Fitting an antibody Fv to a thiol-disulfide isomerase

This site on the thiol-disulfide isomerase of Candidatus Kinetoplastibacterium mixes two kinds of chemistry. Aromatic and aliphatic side chains cluster around a pair of cysteines, and the neighbouring loops are rich in aspartate and glutamate. Covering the nonpolar surface also displaces water from nearby charges, a cost that any binder has to offset.

Target sequence: MILTPDKKIELLKNNDNSFLIACLCAEWCGICREYKSKFHELSEKMTEHYFYWIDVEENIDLINDEDITDFPTILIQNRRKIFFLGPVNTNINRLIKIIGNINLNDQNISTNIPNIWEKLEKN

Starting Fv: VH: EVQLVESGGGLMRPGGSLKLSCAASGFTFSKSAMSWVRQTPEKRLEWVAYIFGRSGDAYYADTEKGRFTISRDNAKNTLYLQLSSLKIEDTAMYYCVRVLLKKGLFKYWGQGTSVTVSS VL: DIKMTQSPSSMYASLGERVTFTCKASQDVKLLVSWFQQRPGKSPKTLIYRNTRLADGVPSRFSGSGSGQDYSLTISSLEYEDMGVYFCLQIGDDPQTFGGGTKLELK

The predicted pose of the binder on its target:
Amino acid sequence: MILTPDKKIELLKNNDNSFLIACLCAEWCGICREYKSKFHELSEKMTEHYFYWIDVEENIDLINDEDITDFPTILIQNRRKIFFLGPVNTNINRLIKIIGNINLNDQNISTNIPNIWEKLEKN
Amino acid sequence: EVQLVESGGGLMRPGGSLKLSCAASGFTFSKSAMSWVRQTPEKRLEWVAYIFGRSGDAYYADTEKGRFTISRDNAKNTLYLQLSSLKIEDTAMYYCVRVLLKKGLFKYWGQGTSVTVSS
Amino acid sequence: DIKMTQSPSSMYASLGERVTFTCKASQDVKLLVSWFQQRPGKSPKTLIYRNTRLADGVPSRFSGSGSGQDYSLTISSLEYEDMGVYFCLQIGDDPQTFGGGTKLELK
């Protein structure tokens, strides 16, 4: 399910097996505009997960400049830990494989990025 | 201090090839998007290409039509622009630029290297 | 390709004057406009990004405004070091395109 500002309350109903899958991108980037439709289509197929499109300029305090190296960049988390943070190519099958390989026992990824789950709940 | 030093420019005839280099220091090169921008003798600025930090995916202005290749060597902190099938219209000062990707900001510019194409 | 039109090609102003540069896009560029200064013999320097945001180290006398197709850069009080050529850039659509520039000279 794709998240919008109007759907942020739905995150409160999640269990540990439902992930927040965020795509960090910028509207100025043509690759981001191309990937957005693929990301949205995937969100309609993987309804057990929450997909969130984040324009990094609209959320400038969310992520330090040096933590974004490429577009698209994917962040996957539950309420407790971050399972993936890194660039992906525009082939949506890469993201599908990443999601399918998540192990809930994996170690949390250390990052300067604030907990996006908490940020969405506060708004 | 961010430093970007371009080199490899010169005088060329039409149809020739040339490889420009940009040595980078003062930042984590492998995490930074980079770009080439050129300035014609008429002082017009033209975006040429950009390249992402980790993926190395590259994007080009339409006028290049496969004649130019941007690349990077993250181990050497060096950005490249391969110019092929040179035309007189490619005469310009070529600038290496560090782009702050989050902002789409062409923040740091080198001093440029000059390419002249004449018959 | 989006065409960015800057006119006039040059202008004259006195120290302390308010100076405004204009840039017109051939279509809506959704506020994704940057402004650059190039002093004689120097590389371009970014002043403003995303229409209104001041780049680090740029004096507060510079500001940007506009929307849709019409954008402006303003120097609130001209200083001697502000002489040079000013360029706009749109990044709202590919390929990214610059305006032709406006040269600012001291009266």

HC and LC mark the binder's heavy and light chains, numbered sequentially rather than by an antibody scheme. All structures and outcomes here come from computational prediction, not from an assay. Each trial is built on and compared with the reference, the best design so far.

At the start, HC Leu101 in CDR-H3 lies among target Trp28, Ile68, Thr69, Asp70 and Phe71, while HC Lys102 and Lys103 pair with target Asp65. CDR-H2 meets the target around Asp70, and the light chain reaches target Trp28, Arg33, Asp55 and Glu57.

Trial 1 combines HC Tyr50→Ser/Ser55→Asn/Gly56→Ser with LC Arg50→Ser. The computed result is far weaker binding to the target. In the reference, HC Ser55 hydrogen-bonds to target Asp70, HC Gly56 lies just beside that aspartate, and HC Tyr50 grazes target Trp28 and Cys29. LC Arg50 forms salt bridges with target Asp55 and Glu57, which a short, neutral serine cannot reproduce. The variant cannot be placed reliably on the target, so its contacts are unknown, and no single substitution can be blamed.

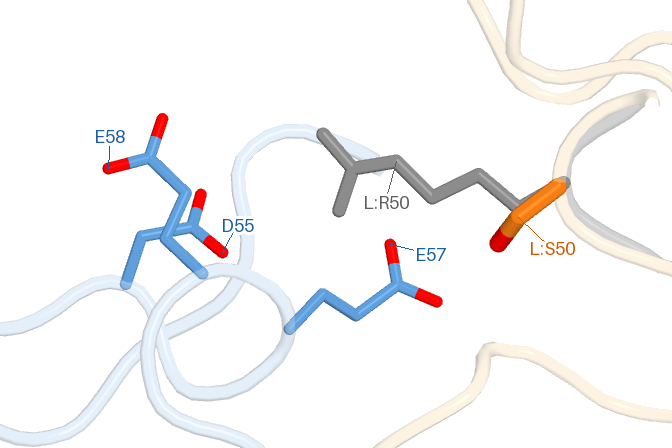
LC Arg50→Ser near target Asp55, Glu57 and Glu58, with the variant laid onto the earlier design's pose, the old side chain gray, the new one orange and target residues blue. The close-ups each come from a single predicted structure, whose polar contacts are dashed; the text goes by what most predictions agree on, which may be fewer bonds.

Trial 2 is LC Leu32→Arg, in CDR-L1. Relative to the reference, it makes the Fv a better predicted binder. Leucine rests against target Trp28. Arginine keeps that contact, extends to target Glu27 and forms a salt bridge with target Glu57. The likely advantage is that its hydrocarbon stem still suits the indole while its charged tip reaches the acidic border. This variant becomes the reference.

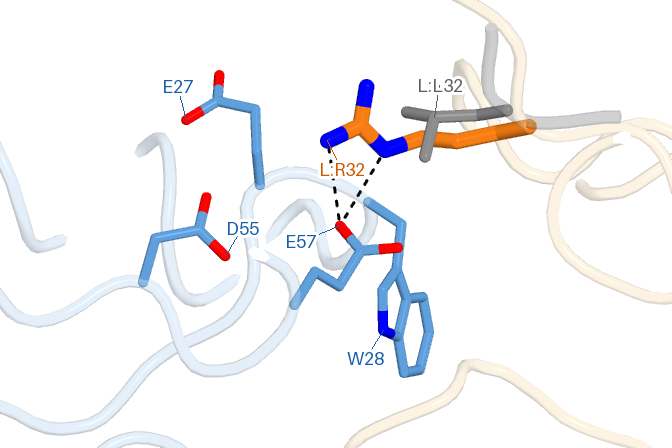
LC Leu32→Arg with target Glu27, Trp28, Asp55 and Glu57.

Trial 3, HC Val99→Arg in CDR-H3, is predicted to impair binding. Valine has no lasting contact with the target, and arginine only brushes target Trp28. HC Phe52 gains contact with target Cys29 and Ile31, but HC Lys103 loses its salt bridge to target Asp65 and HC Arg54 leaves target Thr69. In this version of the loop, the larger residue may disturb its neighbours for little return. Valine stays.

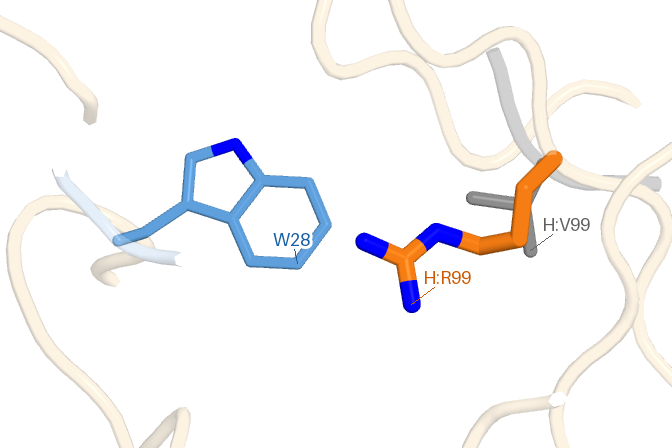
HC Val99→Arg with target Trp28.

Trial 4 is HC Lys31→Arg/Tyr59→Asp/Leu100→Ile. Benchmarked against the reference, the variant ranks about equally for predicted binding. HC Arg31 keeps lysine's contact with target Thr69, adding a salt bridge to target Asp67 and a hydrogen bond to the target Glu66 backbone. HC Ile100 sits more firmly against target Asp65 than leucine does. However, HC Asp59 gives up tyrosine's contact with target Ile31, and LC Arg32 slips off target Trp28. Gains and losses may cancel, and the reference is unchanged.

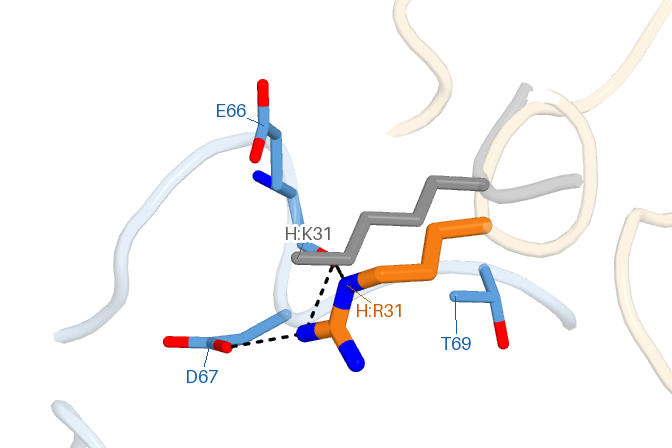
HC Lys31→Arg with target Glu66, Asp67 and Thr69.

Trial 5 joins HC Arg54→Asn to LC Arg32→Leu/Arg53→Asn. Binding is computed to be far weaker, and no dependable arrangement of the complex emerges. In the reference, HC Arg54 lies against target Thr69 and Pro87, LC Arg32 pairs with target Glu57, and LC Arg53 skims target Ile60. Removing three positive charges opposite an acidic surface is a plausible cause, though lost packing could also matter and the effects are not separated. None is kept.

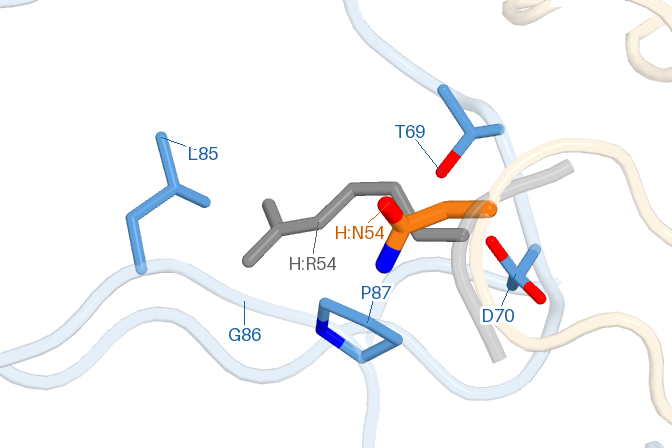
HC Arg54→Asn with target Thr69, Asp70, Leu85, Gly86 and Pro87.

Trial 6, HC Leu105→Asn in CDR-H3, makes the Fv a poorer predicted binder than the reference. Leucine makes no steady target contact, whereas asparagine reaches target Trp28. At the same time LC Arg32 loses that tryptophan, LC Arg50 loses its salt bridge to target Glu57, and HC Gly53 trades a hydrogen bond with target Thr69 for one with Asp70. The new contact seems to come at the expense of more useful ones, and leucine is retained.

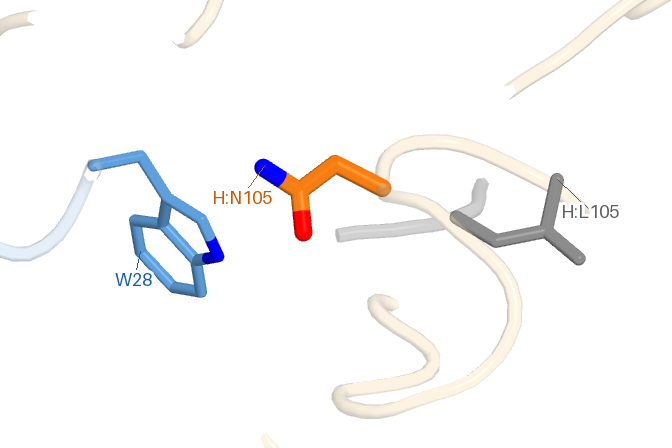
HC Leu105→Asn with target Trp28.

Trial 7 takes HC Leu101→Val together with LC Ile91→Leu/Asp93→Arg. The set is expected to improve binding. HC Val101 still touches target Trp28, Ile68, Thr69 and Phe71, but lacks leucine's contact with Asp70 and its backbone hydrogen bond to Trp28. LC Leu91 meets target Trp28 as isoleucine does. LC Arg93 gives up aspartate's salt bridge to target Arg33 and only grazes target Glu27.

The new contacts appear elsewhere. HC Phe52 settles against target Trp28 and Cys29, and HC Tyr50 hydrogen-bonds to the target Gly30 backbone, while HC Lys31, Gly53 and Arg54 release target Thr69. This suggests a shift toward the cysteine-bearing segment, although no substitution can be credited alone. All three are carried forward.

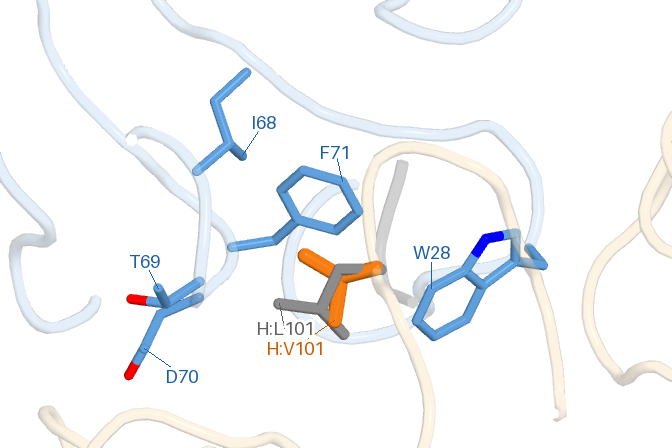
HC Leu101→Val with target Trp28, Ile68, Thr69, Asp70 and Phe71.

Trial 8 is LC Arg53→Lys, in CDR-L2. Set against the reference, it ranks higher for predicted binding. Arginine is at the edge of contact with target Ile60, and lysine keeps the positive charge without any steady partner on the target. The contacts do not explain the gain. Lysine enters the reference.

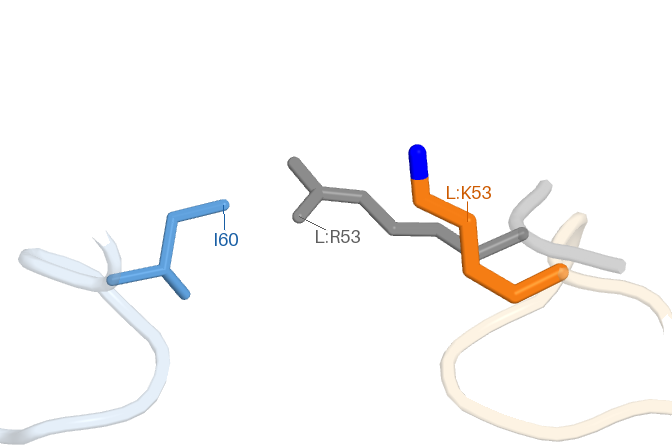
LC Arg53→Lys with target Ile60.

Trial 9 is HC Phe52→Gln, in CDR-H2, for which computed binding is far weaker. The phenyl ring spans target Trp28, Cys29, Ile31, Asp70 and Phe71. Glutamine adds a hydrogen bond to the target Phe71 backbone but loses Trp28 and Cys29. The hydrogen bonds from HC Tyr50 to target Gly30 and from the HC Ser55 side chain to target Asp70 also disappear, as the loop picks up target Asn89 and Thr90. A flexible amide apparently cannot replace a broad ring on this largely nonpolar patch. Phenylalanine stays.

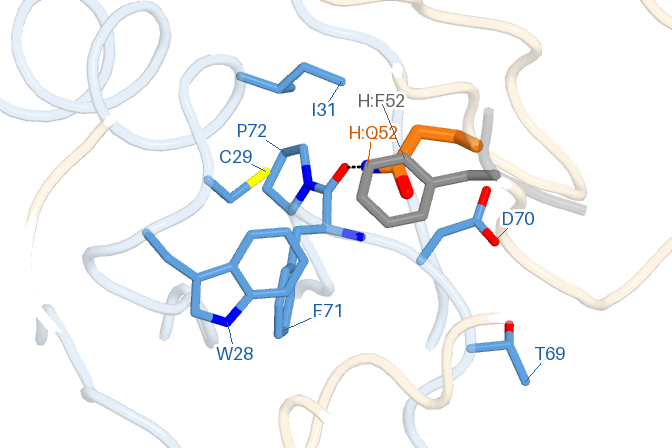
HC Phe52→Gln with target Trp28, Cys29, Ile31, Thr69, Asp70, Phe71 and Pro72.

Trial 10, HC Ala58→Lys in CDR-H2, gives a binder predicted to be about equivalent to the reference. Both side chains only skirt target Ile31, and elsewhere LC Asp94 gains contact with target Arg33. The added charge finds no acidic partner, which may be why it matters so little. It is not adopted.

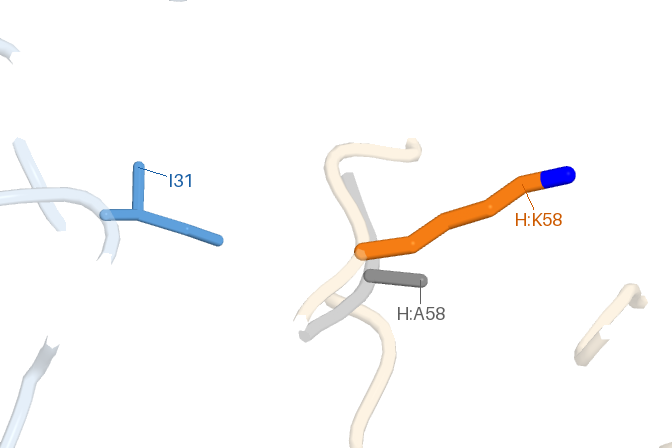
HC Ala58→Lys with target Ile31.

Trial 11, LC Leu91→Phe in CDR-L3, is predicted to make little difference to binding. Either residue lies against target Trp28. With phenylalanine, LC Asp94 loses its backbone hydrogen bond with target Glu27 and its contact with target Gly30. The position seems to accept a larger nonpolar group without profiting from it, so leucine remains.

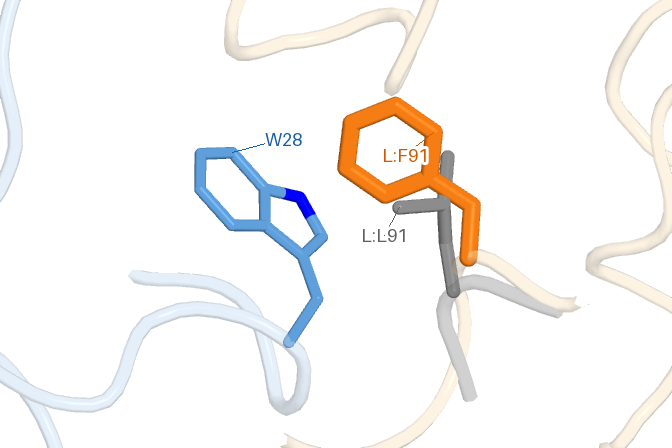
LC Leu91→Phe with target Trp28.

Trial 12 is HC Arg54→Leu/Val99→Arg/Val101→Ala/Lys102→Arg. Benchmarked against the reference, the variant ranks higher for modelled binding. HC Leu54 preserves arginine's contacts with target Asp70 and Pro87. HC Ala101 keeps target Trp28 and Phe71 but no longer reaches Ile68 or Thr69, and HC Arg99 lies against Trp28 where valine has no steady contact. HC Arg102 hydrogen-bonds to the backbone of target Val56 and Ile63 and rests against those residues and Ile68. It gives up lysine's contacts with target Ile60, and the salt bridges from HC positions 102 and 103 to target Asp65 are lost.

HC Val99→Arg is unfavorable alone in trial 3, so its effect may depend on its surroundings. A smaller residue at HC 101 could leave it room beside the tryptophan, or the other substitutions could simply outweigh its cost. All four pass into the reference.

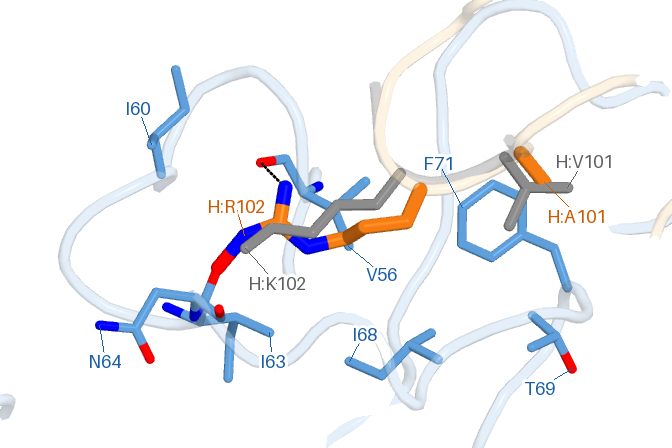
HC Lys102→Arg/Val101→Ala with target Val56, Ile60, Ile63, Asn64, Ile68, Thr69 and Phe71.

Trial 13 combines HC Ala33→Leu/Leu105→Asn with LC Asn51→Ala. The computed result is weaker binding. None of the original residues has a steady target contact, and among the replacements only HC Leu33 brushes target Trp28. The damage looks indirect: HC Phe52 leaves that tryptophan, HC Tyr50 and Tyr59 lose their hydrogen bonds to target Gly30 and Arg33 respectively, and LC Arg93 comes close to the like charge of target Arg33. HC Asn105 is a suspect given trial 6, but it is not isolated here. The reference stands.

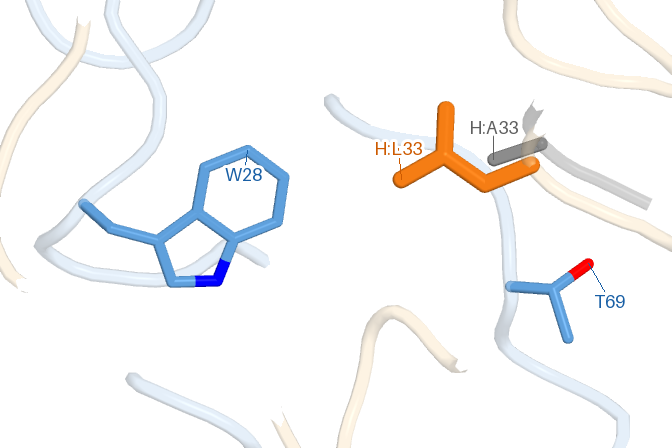
HC Ala33→Leu with target Trp28 and Thr69.

Trial 14 is HC Leu54→Gly, in CDR-H2. Relative to the reference, it makes the Fv a poorer predicted binder. The backbone hydrogen bond to target Asp70 survives, but leucine's packing against target Asp70 and Pro87 is gone. Side-chain bulk appears useful here, and glycine may also loosen the loop. Leucine is kept.

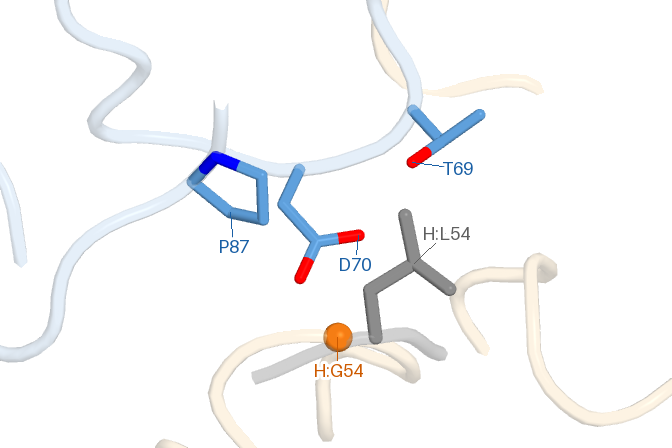
HC Leu54→Gly with target Thr69, Asp70 and Pro87.

The best design overall is that of trial 12, which ranks far above the start for predicted binding and has a confidently modelled interface. It carries HC Arg54→Leu/Val99→Arg/Leu101→Ala/Lys102→Arg and LC Leu32→Arg/Arg53→Lys/Ile91→Leu/Asp93→Arg.

Final Fv: VH: EVQLVESGGGLMRPGGSLKLSCAASGFTFSKSAMSWVRQTPEKRLEWVAYIFGLSGDAYYADTEKGRFTISRDNAKNTLYLQLSSLKIEDTAMYYCVRRLARKGLFKYWGQGTSVTVSS VL: DIKMTQSPSSMYASLGERVTFTCKASQDVKLRVSWFQQRPGKSPKTLIYRNTKLADGVPSRFSGSGSGQDYSLTISSLEYEDMGVYFCLQLGRDPQTFGGGTKLELK

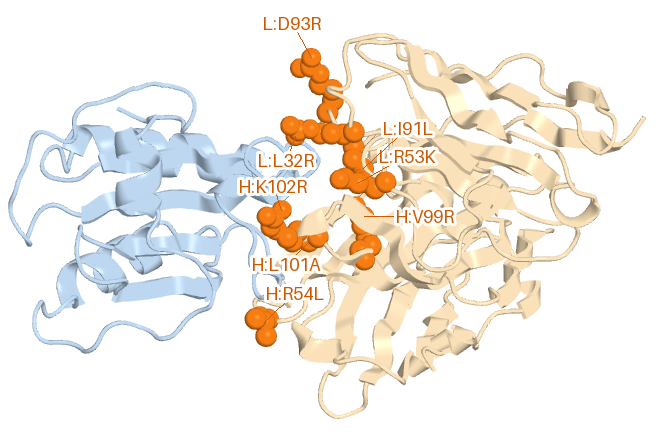
The whole final complex, with the target pale blue, the binder pale orange and side chains that differ from the start as orange spheres.

The predictions favor a binder that covers target Trp28, Cys29, Ile31 and Phe71 with aromatic and nonpolar groups. The clearest case is the ring of HC Phe52, supported by HC Tyr50 and Tyr59, which combine packing with hydrogen bonds. A small nonpolar residue at HC 101 and leucine or phenylalanine at LC 91 fit beside the tryptophan, as does HC Arg99 in the final loop, though the support for HC 99 and 101 comes from grouped substitutions. HC 54 is best given enough side chain to reach target Pro87, next to HC Ser55 and its hydrogen bonds to target Asp70.

Around this core, the predictions favor long basic side chains that have partners. In the final model LC Arg32 meets target Asp55, Glu57 and Glu58, HC Arg102 bonds to the target backbone at Val56 and Ile63, and LC Lys30 and HC Lys103 pair with target Glu27 and Glu66 respectively. Target Arg33 takes the opposite charge, LC Asp94. Lysine is preferred to arginine at LC 53 for reasons the contacts leave open. The predictions argue against glutamine at HC 52, glycine at HC 54, asparagine at HC 105, arginine at HC 99 in the otherwise unchanged loop, and, with less certainty about the cause, removing the arginines that face the acidic patch around target Glu57.